A nanobody series against Enterococcus guanylate kinase

The target is guanylate kinase from Enterococcus: MNHCYLFIGPSGSGKTTLAEKAFNPEQKIISYTTRAPRENEEHGRDYYFVSKKEFKQMVNHDQFAEYDVYDDHFYGIAKSTLSEALAIGDCYDPITTTGFINLYRVFGEQMVPIWINISRETMITRLEKRASAGDLERRLAIFQEDQESLERLKKFPNLIEIDGETSLDSMLSQLRQALK

The starting nanobody, numbered sequentially along its chain, is: QVQLQESGGGLVQAGGSLRLSCTTSGLRSSIPILSWFRQAPGEEREFVGAINTVVERTDYADSVEGRFTISRDNAKNTFYLQMNSLKTEDTAVYYCARSLSILGFSRDPDDLYVWGQGTQVTVSS

In silico complex, binder last:
Amino acid sequence: MNHCYLFIGPSGSGKTTLAEKAFNPEQKIISYTTRAPRENEEHGRDYYFVSKKEFKQMVNHDQFAEYDVYDDHFYGIAKSTLSEALAIGDCYDPITTTGFINLYRVFGEQMVPIWINISRETMITRLEKRASAGDLERRLAIFQEDQESLERLKKFPNLIEIDGETSLDSMLSQLRQALK
Amino acid sequence: QVQLQESGGGLVQAGGSLRLSCTTSGLRSSIPILSWFRQAPGEEREFVGAINTVVERTDYADSVEGRFTISRDNAKNTFYLQMNSLKTEDTAVYYCARSLSILGFSRDPDDLYVWGQGTQVTVSS
């Protein structure tokens, strides 16, 4: 049975870096977005770029397993995208707790949540090198919200927790051990 | 940390109107689905209505259809429940709730939500 590995964790946890080291780029789930593509982004590789009208039509026809709104842009994962990816092999995506819950309700235990634990102190340390003071305050508030979300994830029997206080190589070893 | 805060409750005569507000706070201001529930003393929480902000569609319980209207402001951080033609049976604590699921407009209060603290509405005859 093929699985979709869903990487969840606070900003600065290294979830995207770990996922990209553990999986090939072609295993990543490609989301739909109504945001305009950036200079280096390509339709069908980074996102499926669609209009708001097209996105709303997909919502009305129950085509999404998950969707959300950020900065007045819509983001969603189509049911067909996941079912087709799972027919080929394992896949992955960095995602929110809410996103995982929506996917799990549609696809069940094939959706495997991976949570990367870091302390607030570690997050502050890792983010101070890259962030303004205002941006740091925003990320600390998100960190608190994400920690509350972990309690919801603990209700899922297939949750994998990774110690994010360790090196990337150690996190990768932990992940590979949990997947045996 | 409070992410949802209801306000605007109070005492009103039957046939009157009230508008409740649900202000979203914190860093997650975008909410695809926002729901309203109510709870009378000794009863379970009861679905009142919901708004899906992506497709701009509302859904209402039969008991309030045509009397209550859900809307939001352009700043997208405040949702409203306009309650018209109030009846004594509308007396309850009213809650706004952020749905953690997009699968329809869930009416089950035991589904996955983030809840506000509630605001009391009392309708007197």

All structures, and all judgments of whether a change helps, harms or preserves binding, are computed rather than measured.

The first variant is p.Asn52Val + p.Leu103Asp. In the binder's CDR2 loop, Asn52 hydrogen-bonds to target Tyr67, while Leu103 in CDR3 rests against target Arg105 and Val106. Relative to the starting design, this variant is predicted to bind worse. No reliable pose emerges, but losing a hydrogen bond and charging a nonpolar contact are both plausible costs.

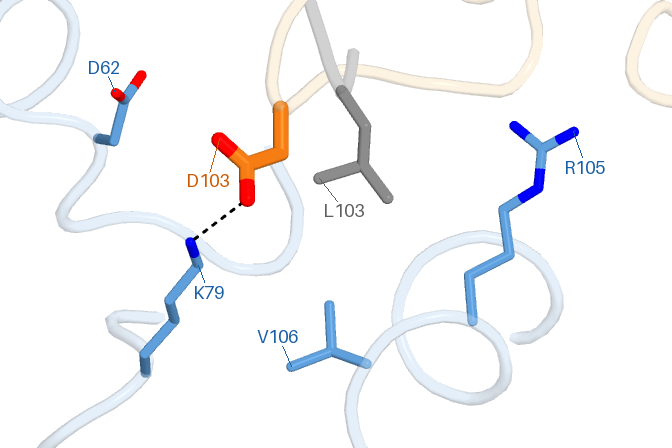
The p.Leu103Asp site, with the old side chain gray, the new one orange, and target residues including Arg105 and Val106 blue. Each close-up shows one of several predicted models, with close polar atoms joined by dashes; the text follows the consensus of the predictions, so the two can differ.

The replacement p.Leu100Ile alters a CDR3 leucine that touches target Thr98 and Arg152. Predicted engagement of the target intensifies greatly, and this variant becomes the running best. The isoleucine lies against target Thr98 and Ile101, and its backbone hydrogen-bonds to target Asn102. Binder Arg98 gains a salt bridge to target Asp68, and binder Ile102 and Leu112 gain backbone hydrogen bonds to target Tyr67 and Arg152, respectively. Although a few contacts lapse, branching nearer the backbone seems to seat the whole loop better.

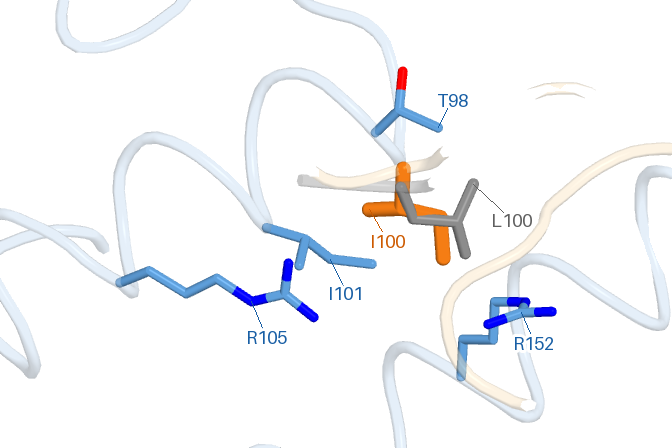
The p.Leu100Ile site with target Thr98, Ile101, Arg105 and Arg152.

In p.Ser30Gly + p.Ile100Tyr, the CDR1 serine touching target Val69 changes along with that isoleucine. The binder is predicted to end up binding worse. The glycine forms a main-chain hydrogen bond with target Val69, and the tyrosine keeps the isoleucine's contacts while adding a hydrogen bond to target Arg152. Binder Leu112, however, loses its own bond to that arginine, so the bulky ring may displace its neighbors.

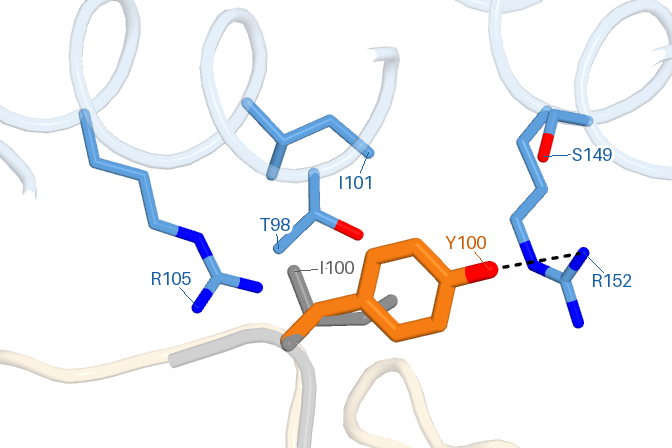
The p.Ile100Tyr site with target Thr98, Ile101 and Arg152.

Next, p.Arg28Gln replaces a CDR1 arginine that has no stable partner in the running best. The computed binding outlook is strongly negative. The glutamine reaches target Tyr70, but CDR3 loses packing against target Asn102 and Thr98. The positive charge may matter at a distance, near acidic target residues such as Asp68 and Asp71.

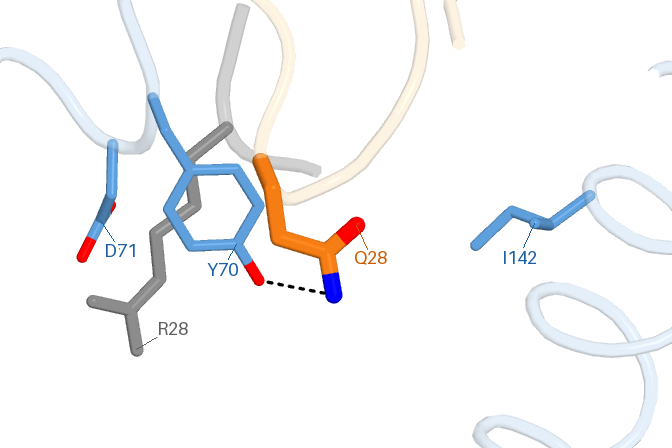
The p.Arg28Gln site with target Tyr70, Asp71 and Ile142.

The replacement p.Arg57His changes the CDR2 arginine that hydrogen-bonds to target Asn60. In modelled binding, this variant falls far short of the running best. Histidine only grazes the asparagine, probably for lack of reach, and binder Ile102 loses its backbone bond to target Tyr67.

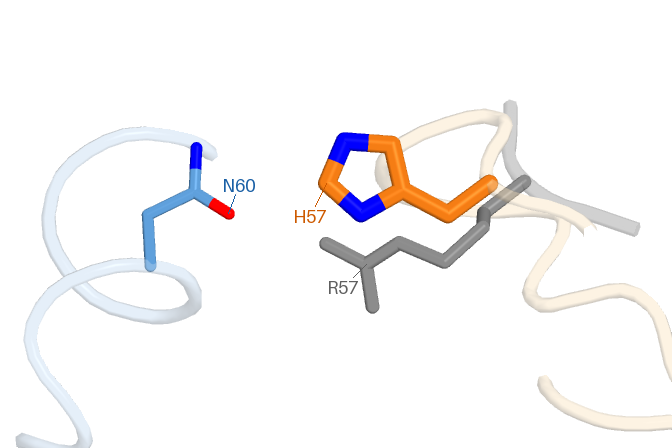
The p.Arg57His site with target Asn60.

In CDR3, p.Arg98Lys + p.Leu112Trp replaces the arginine paired with target Asp68 and the leucine whose backbone bonds to target Arg152. Relative to the running best, it is expected to bind worse. Both interactions vanish, with the lysine left unpartnered and the tryptophan lying on target Ile101 and Arg105. The added packing apparently cannot repay the lost polar links.

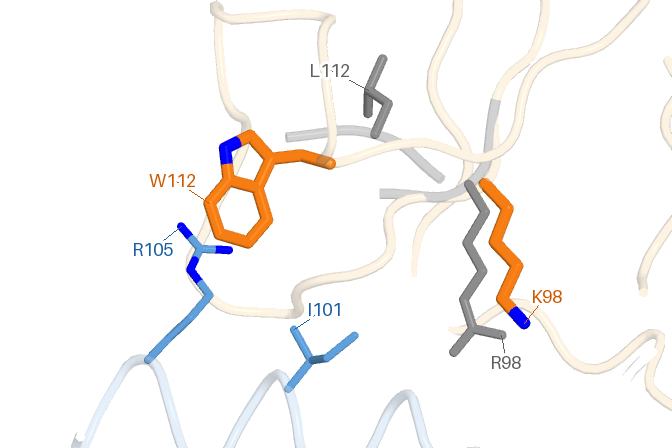
The p.Arg98Lys + p.Leu112Trp variant with target Ile101 and Arg105, the old binder superposed on the new pose.

The variant p.Ile102Leu alters a CDR3 residue that nestles against target Glu66, Tyr67 and Asn102 and makes backbone hydrogen bonds to the last two. Predicted engagement wanes sharply. Leucine keeps the same neighbors but loses the bond to target Tyr67, suggesting that isoleucine's beta branch helps hold the backbone in register.

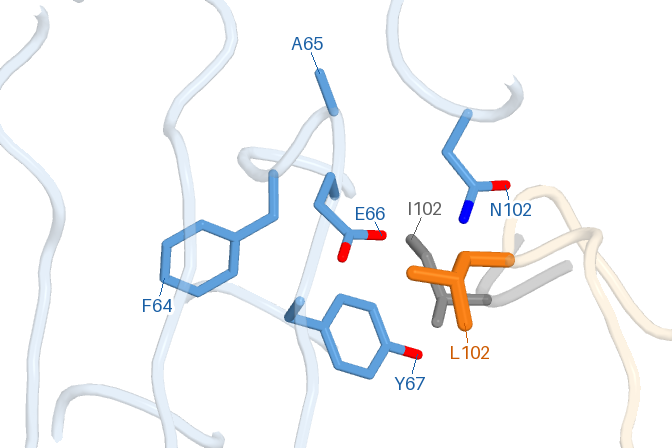
The p.Ile102Leu site with target Glu66, Tyr67 and Asn102.

With p.Arg28Tyr + p.Val54Leu, the unpartnered CDR1 arginine changes alongside a CDR2 valine seated on target Phe55, Tyr67 and Phe74. The binder ends up with much worse predicted binding. Its pose is uncertain, so crowding of the aromatic patch and loss of charge remain conjectures.

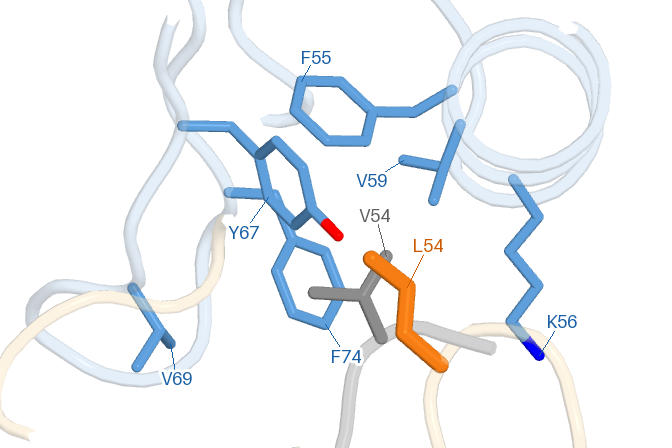
The p.Val54Leu site with target Phe55, Tyr67 and Phe74.

The pair p.Arg28Tyr + p.Arg98Ile removes the same CDR1 arginine and the CDR3 arginine that bridges to target Asp68. The predicted outlook is very unfavorable. No dependable pose results, though shedding two positive charges probably suits this site's carboxylates poorly.

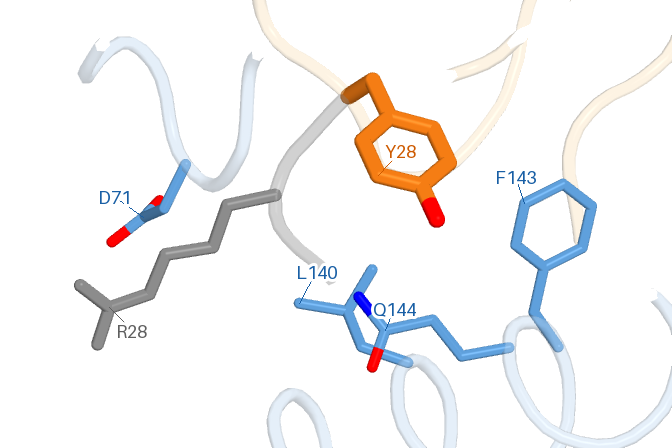
The p.Arg28Tyr site with target Asp71, Leu140, Phe143 and Gln144.

Within CDR1, p.Gly26Tyr + p.Ser30Gly replaces a glycine lacking lasting contacts and the serine beside target Val69. Its modelled binding outperforms the running best, and both replacements are carried forward. The tyrosine lies on target Glu137 and Ala141 in a helix, while the new glycine bonds backbone to backbone with target Val69 in a strand. The broader contact surface, glycine's conformational freedom, or both may account for the gain.

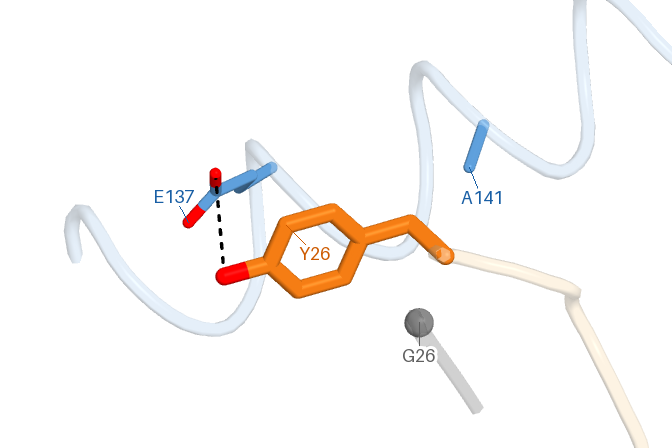
The p.Gly26Tyr site with target Glu137 and Ala141.

In p.Val54Phe + p.Arg98His, the binder exchanges the valine on the aromatic patch and the arginine now bridging target Asp68 and Glu145. Relative to the running best, it is predicted to bind far worse. The complex cannot be placed with confidence. Phenylalanine may be too large, and the shorter, mostly neutral histidine is unlikely to sustain the bridges.

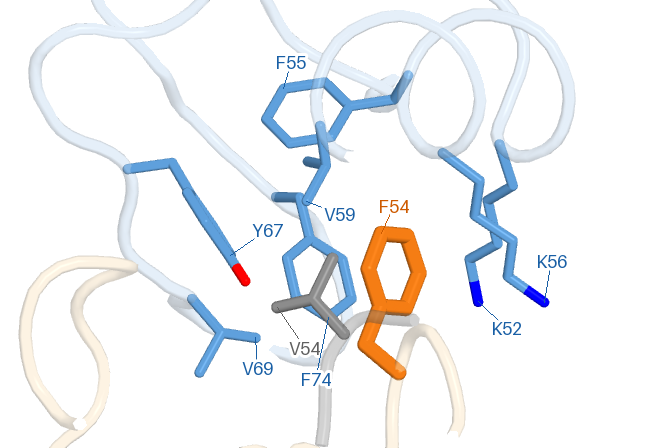
The p.Val54Phe site with target Phe55, Tyr67 and Phe74.

The variant p.Pro32Val + p.Leu112Met changes a CDR1 proline against target Tyr67 and Asp68, and the leucine backbone-bonded to target Arg152. Computed engagement intensifies, making this the running best. Both new residues keep the old contacts, while binder Leu103 gains target Ala65 and binder Tyr113 leaves target Ser149. These small shifts do not clearly explain the improvement.

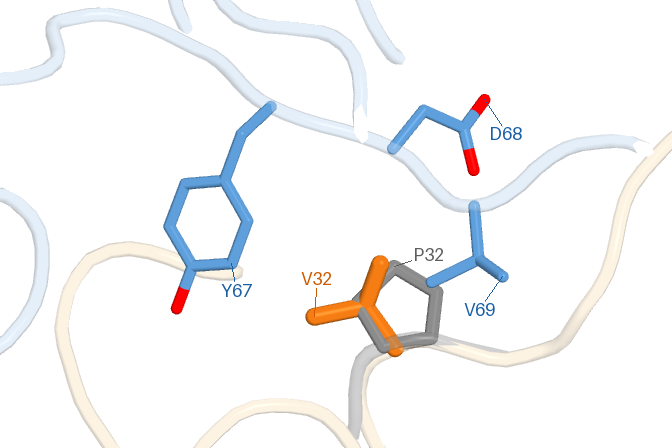
The p.Pro32Val site with target Tyr67, Asp68 and Val69.

Two binder leucines change in p.Leu27Phe + p.Leu103Gly, the first backbone-bonded to target Arg138 and the second touching target Ala65. The binder is expected to end up binding worse. Neither new residue holds a contact, and binder Ile102 and Asp110 lose backbone bonds to target Asn102 and Arg152, respectively. Glycine may loosen CDR3, although the phenylalanine could also contribute.

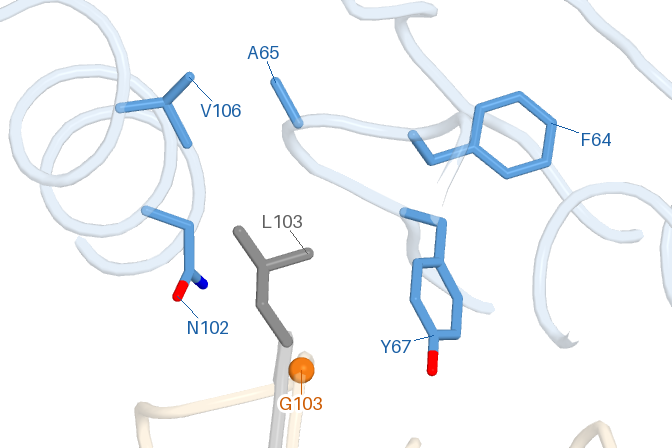
The p.Leu103Gly site with target Ala65, Asn102 and Val106.

The replacement p.Ser29Tyr enlarges a CDR1 residue that only brushes target Val69 and Tyr70. The predicted outlook is about neutral, and the running best stands. The ring meets target Tyr70 and binder Arg28 pairs with target Asp71, so additional contacts need not mean better computed binding.

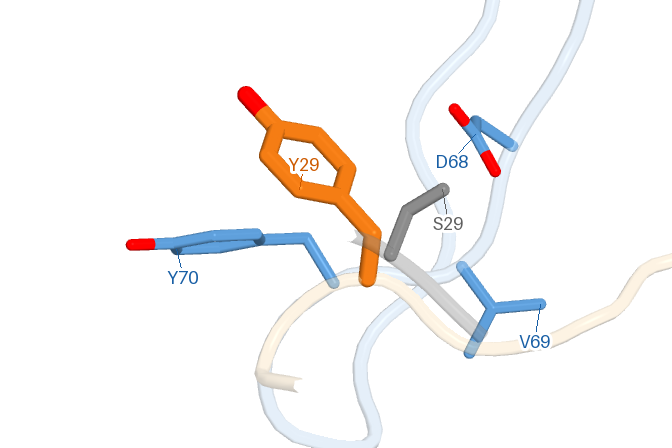
The p.Ser29Tyr site with target Asp68, Val69 and Tyr70.

In p.Ile100Leu + p.Tyr113Phe, the outgoing isoleucine touches target Ile101 and Arg152 and bonds to target Asn102, while the tyrosine touches target Thr98 and hydrogen-bonds to target Glu145. Modelled binding underperforms the running best by a wide margin. Both new residues lie against target Thr98, but neither hydrogen bond survives. This fits the earlier preference for isoleucine, though the missing hydroxyl may share the blame.

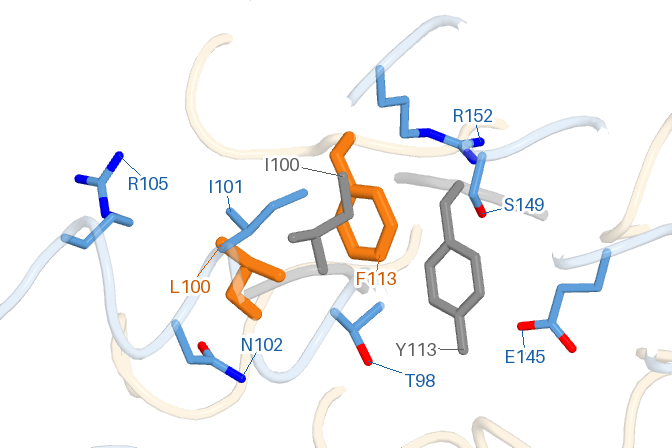
The p.Ile100Leu + p.Tyr113Phe sites with target Thr98, Ile101, Asn102 and Glu145.

The pair p.Ile102Tyr + p.Leu103Ile alters the isoleucine held by target Glu66, Tyr67 and Asn102, and the leucine on target Ala65. Relative to the running best, predicted binding is far worse. The tyrosine shifts toward target Asp68 and Thr98 and forfeits the bond to target Tyr67, perhaps because its ring does not fit. The new isoleucine touches target Ala65 and Asn102.

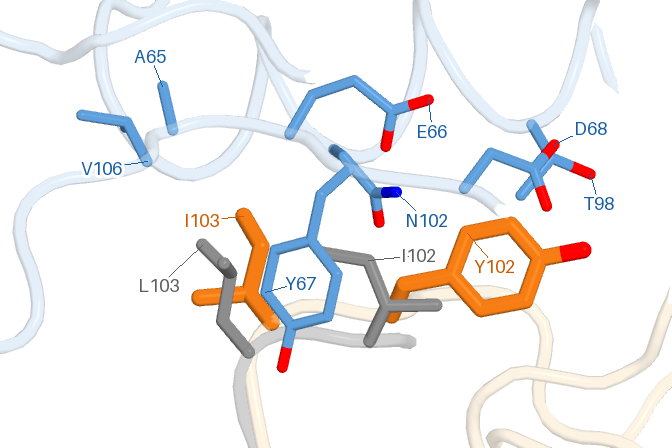
The p.Ile102Tyr + p.Leu103Ile sites with target Ala65, Tyr67, Asp68, Thr98 and Asn102.

On its own, p.Leu103Ile changes only the leucine on target Ala65. Predicted engagement persists essentially unchanged, and the replacement is not kept. Isoleucine makes the same contact, which points to p.Ile102Tyr as the main liability in the preceding pair.

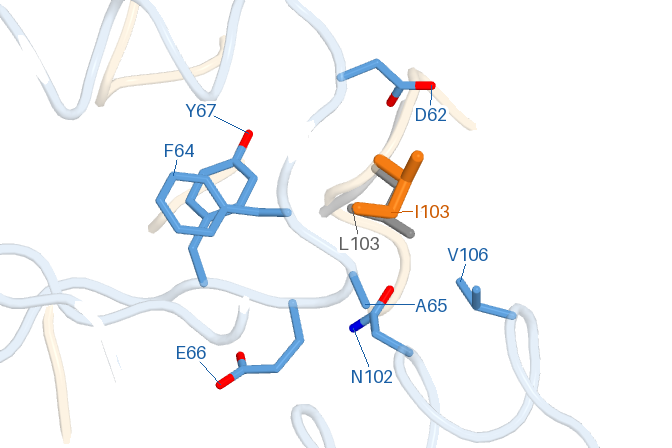
The p.Leu103Ile site with target Phe64, Ala65 and Val106.

In p.Leu27Val + p.Val54Trp, the leucine bonded to target Arg138 changes with the valine on target Tyr67 and Phe74. The binder is predicted to end up binding much worse. No trustworthy pose is available, as with every enlargement of binder Val54. That suggests limited room, although each came with a second replacement.

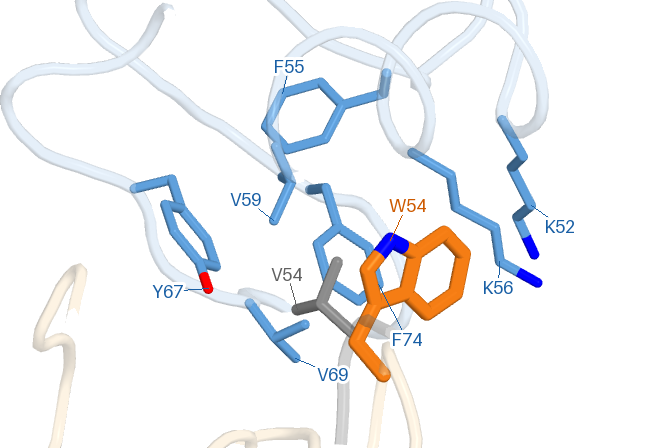
The p.Val54Trp site with target Phe55, Tyr67 and Phe74.

The overall best design is p.Gly26Tyr + p.Ser30Gly + p.Pro32Val + p.Leu100Ile + p.Leu112Met, which has a confidently modelled interface and far better predicted binding than the start. Its sequence is: QVQLQESGGGLVQAGGSLRLSCTTSYLRSGIVILSWFRQAPGEEREFVGAINTVVERTDYADSVEGRFTISRDNAKNTFYLQMNSLKTEDTAVYYCARSISILGFSRDPDDMYVWGQGTQVTVSS

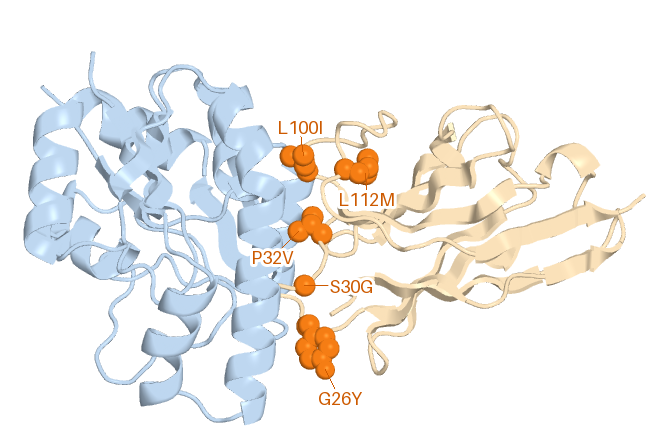
The final complex, with the target pale blue, the binder pale orange, and side chains differing from the start as orange spheres.

Against this target, the predictions favor compact side chains that preserve backbone hydrogen bonds. Binder positions 100 and 102 do best with isoleucine, bonding to target Asn102 and, from 102, to target Tyr67; even leucine is a poor substitute. Arginine is favored at binder positions 28 and 57, while position 103 accepts either leucine or isoleucine.

Paired replacements suggest, less firmly, keeping binder Arg98 and Tyr113 for target Glu145, binder Asn52 for target Tyr67, and a small nonpolar residue at binder position 54 for the aromatic patch. They also favor binder Tyr26 with Gly30, and Val32 with Met112. The predictions disfavor extra bulk at binder positions 54, 100 and 102, removal of those arginines, and trading a hydrogen bond or salt bridge for packing alone.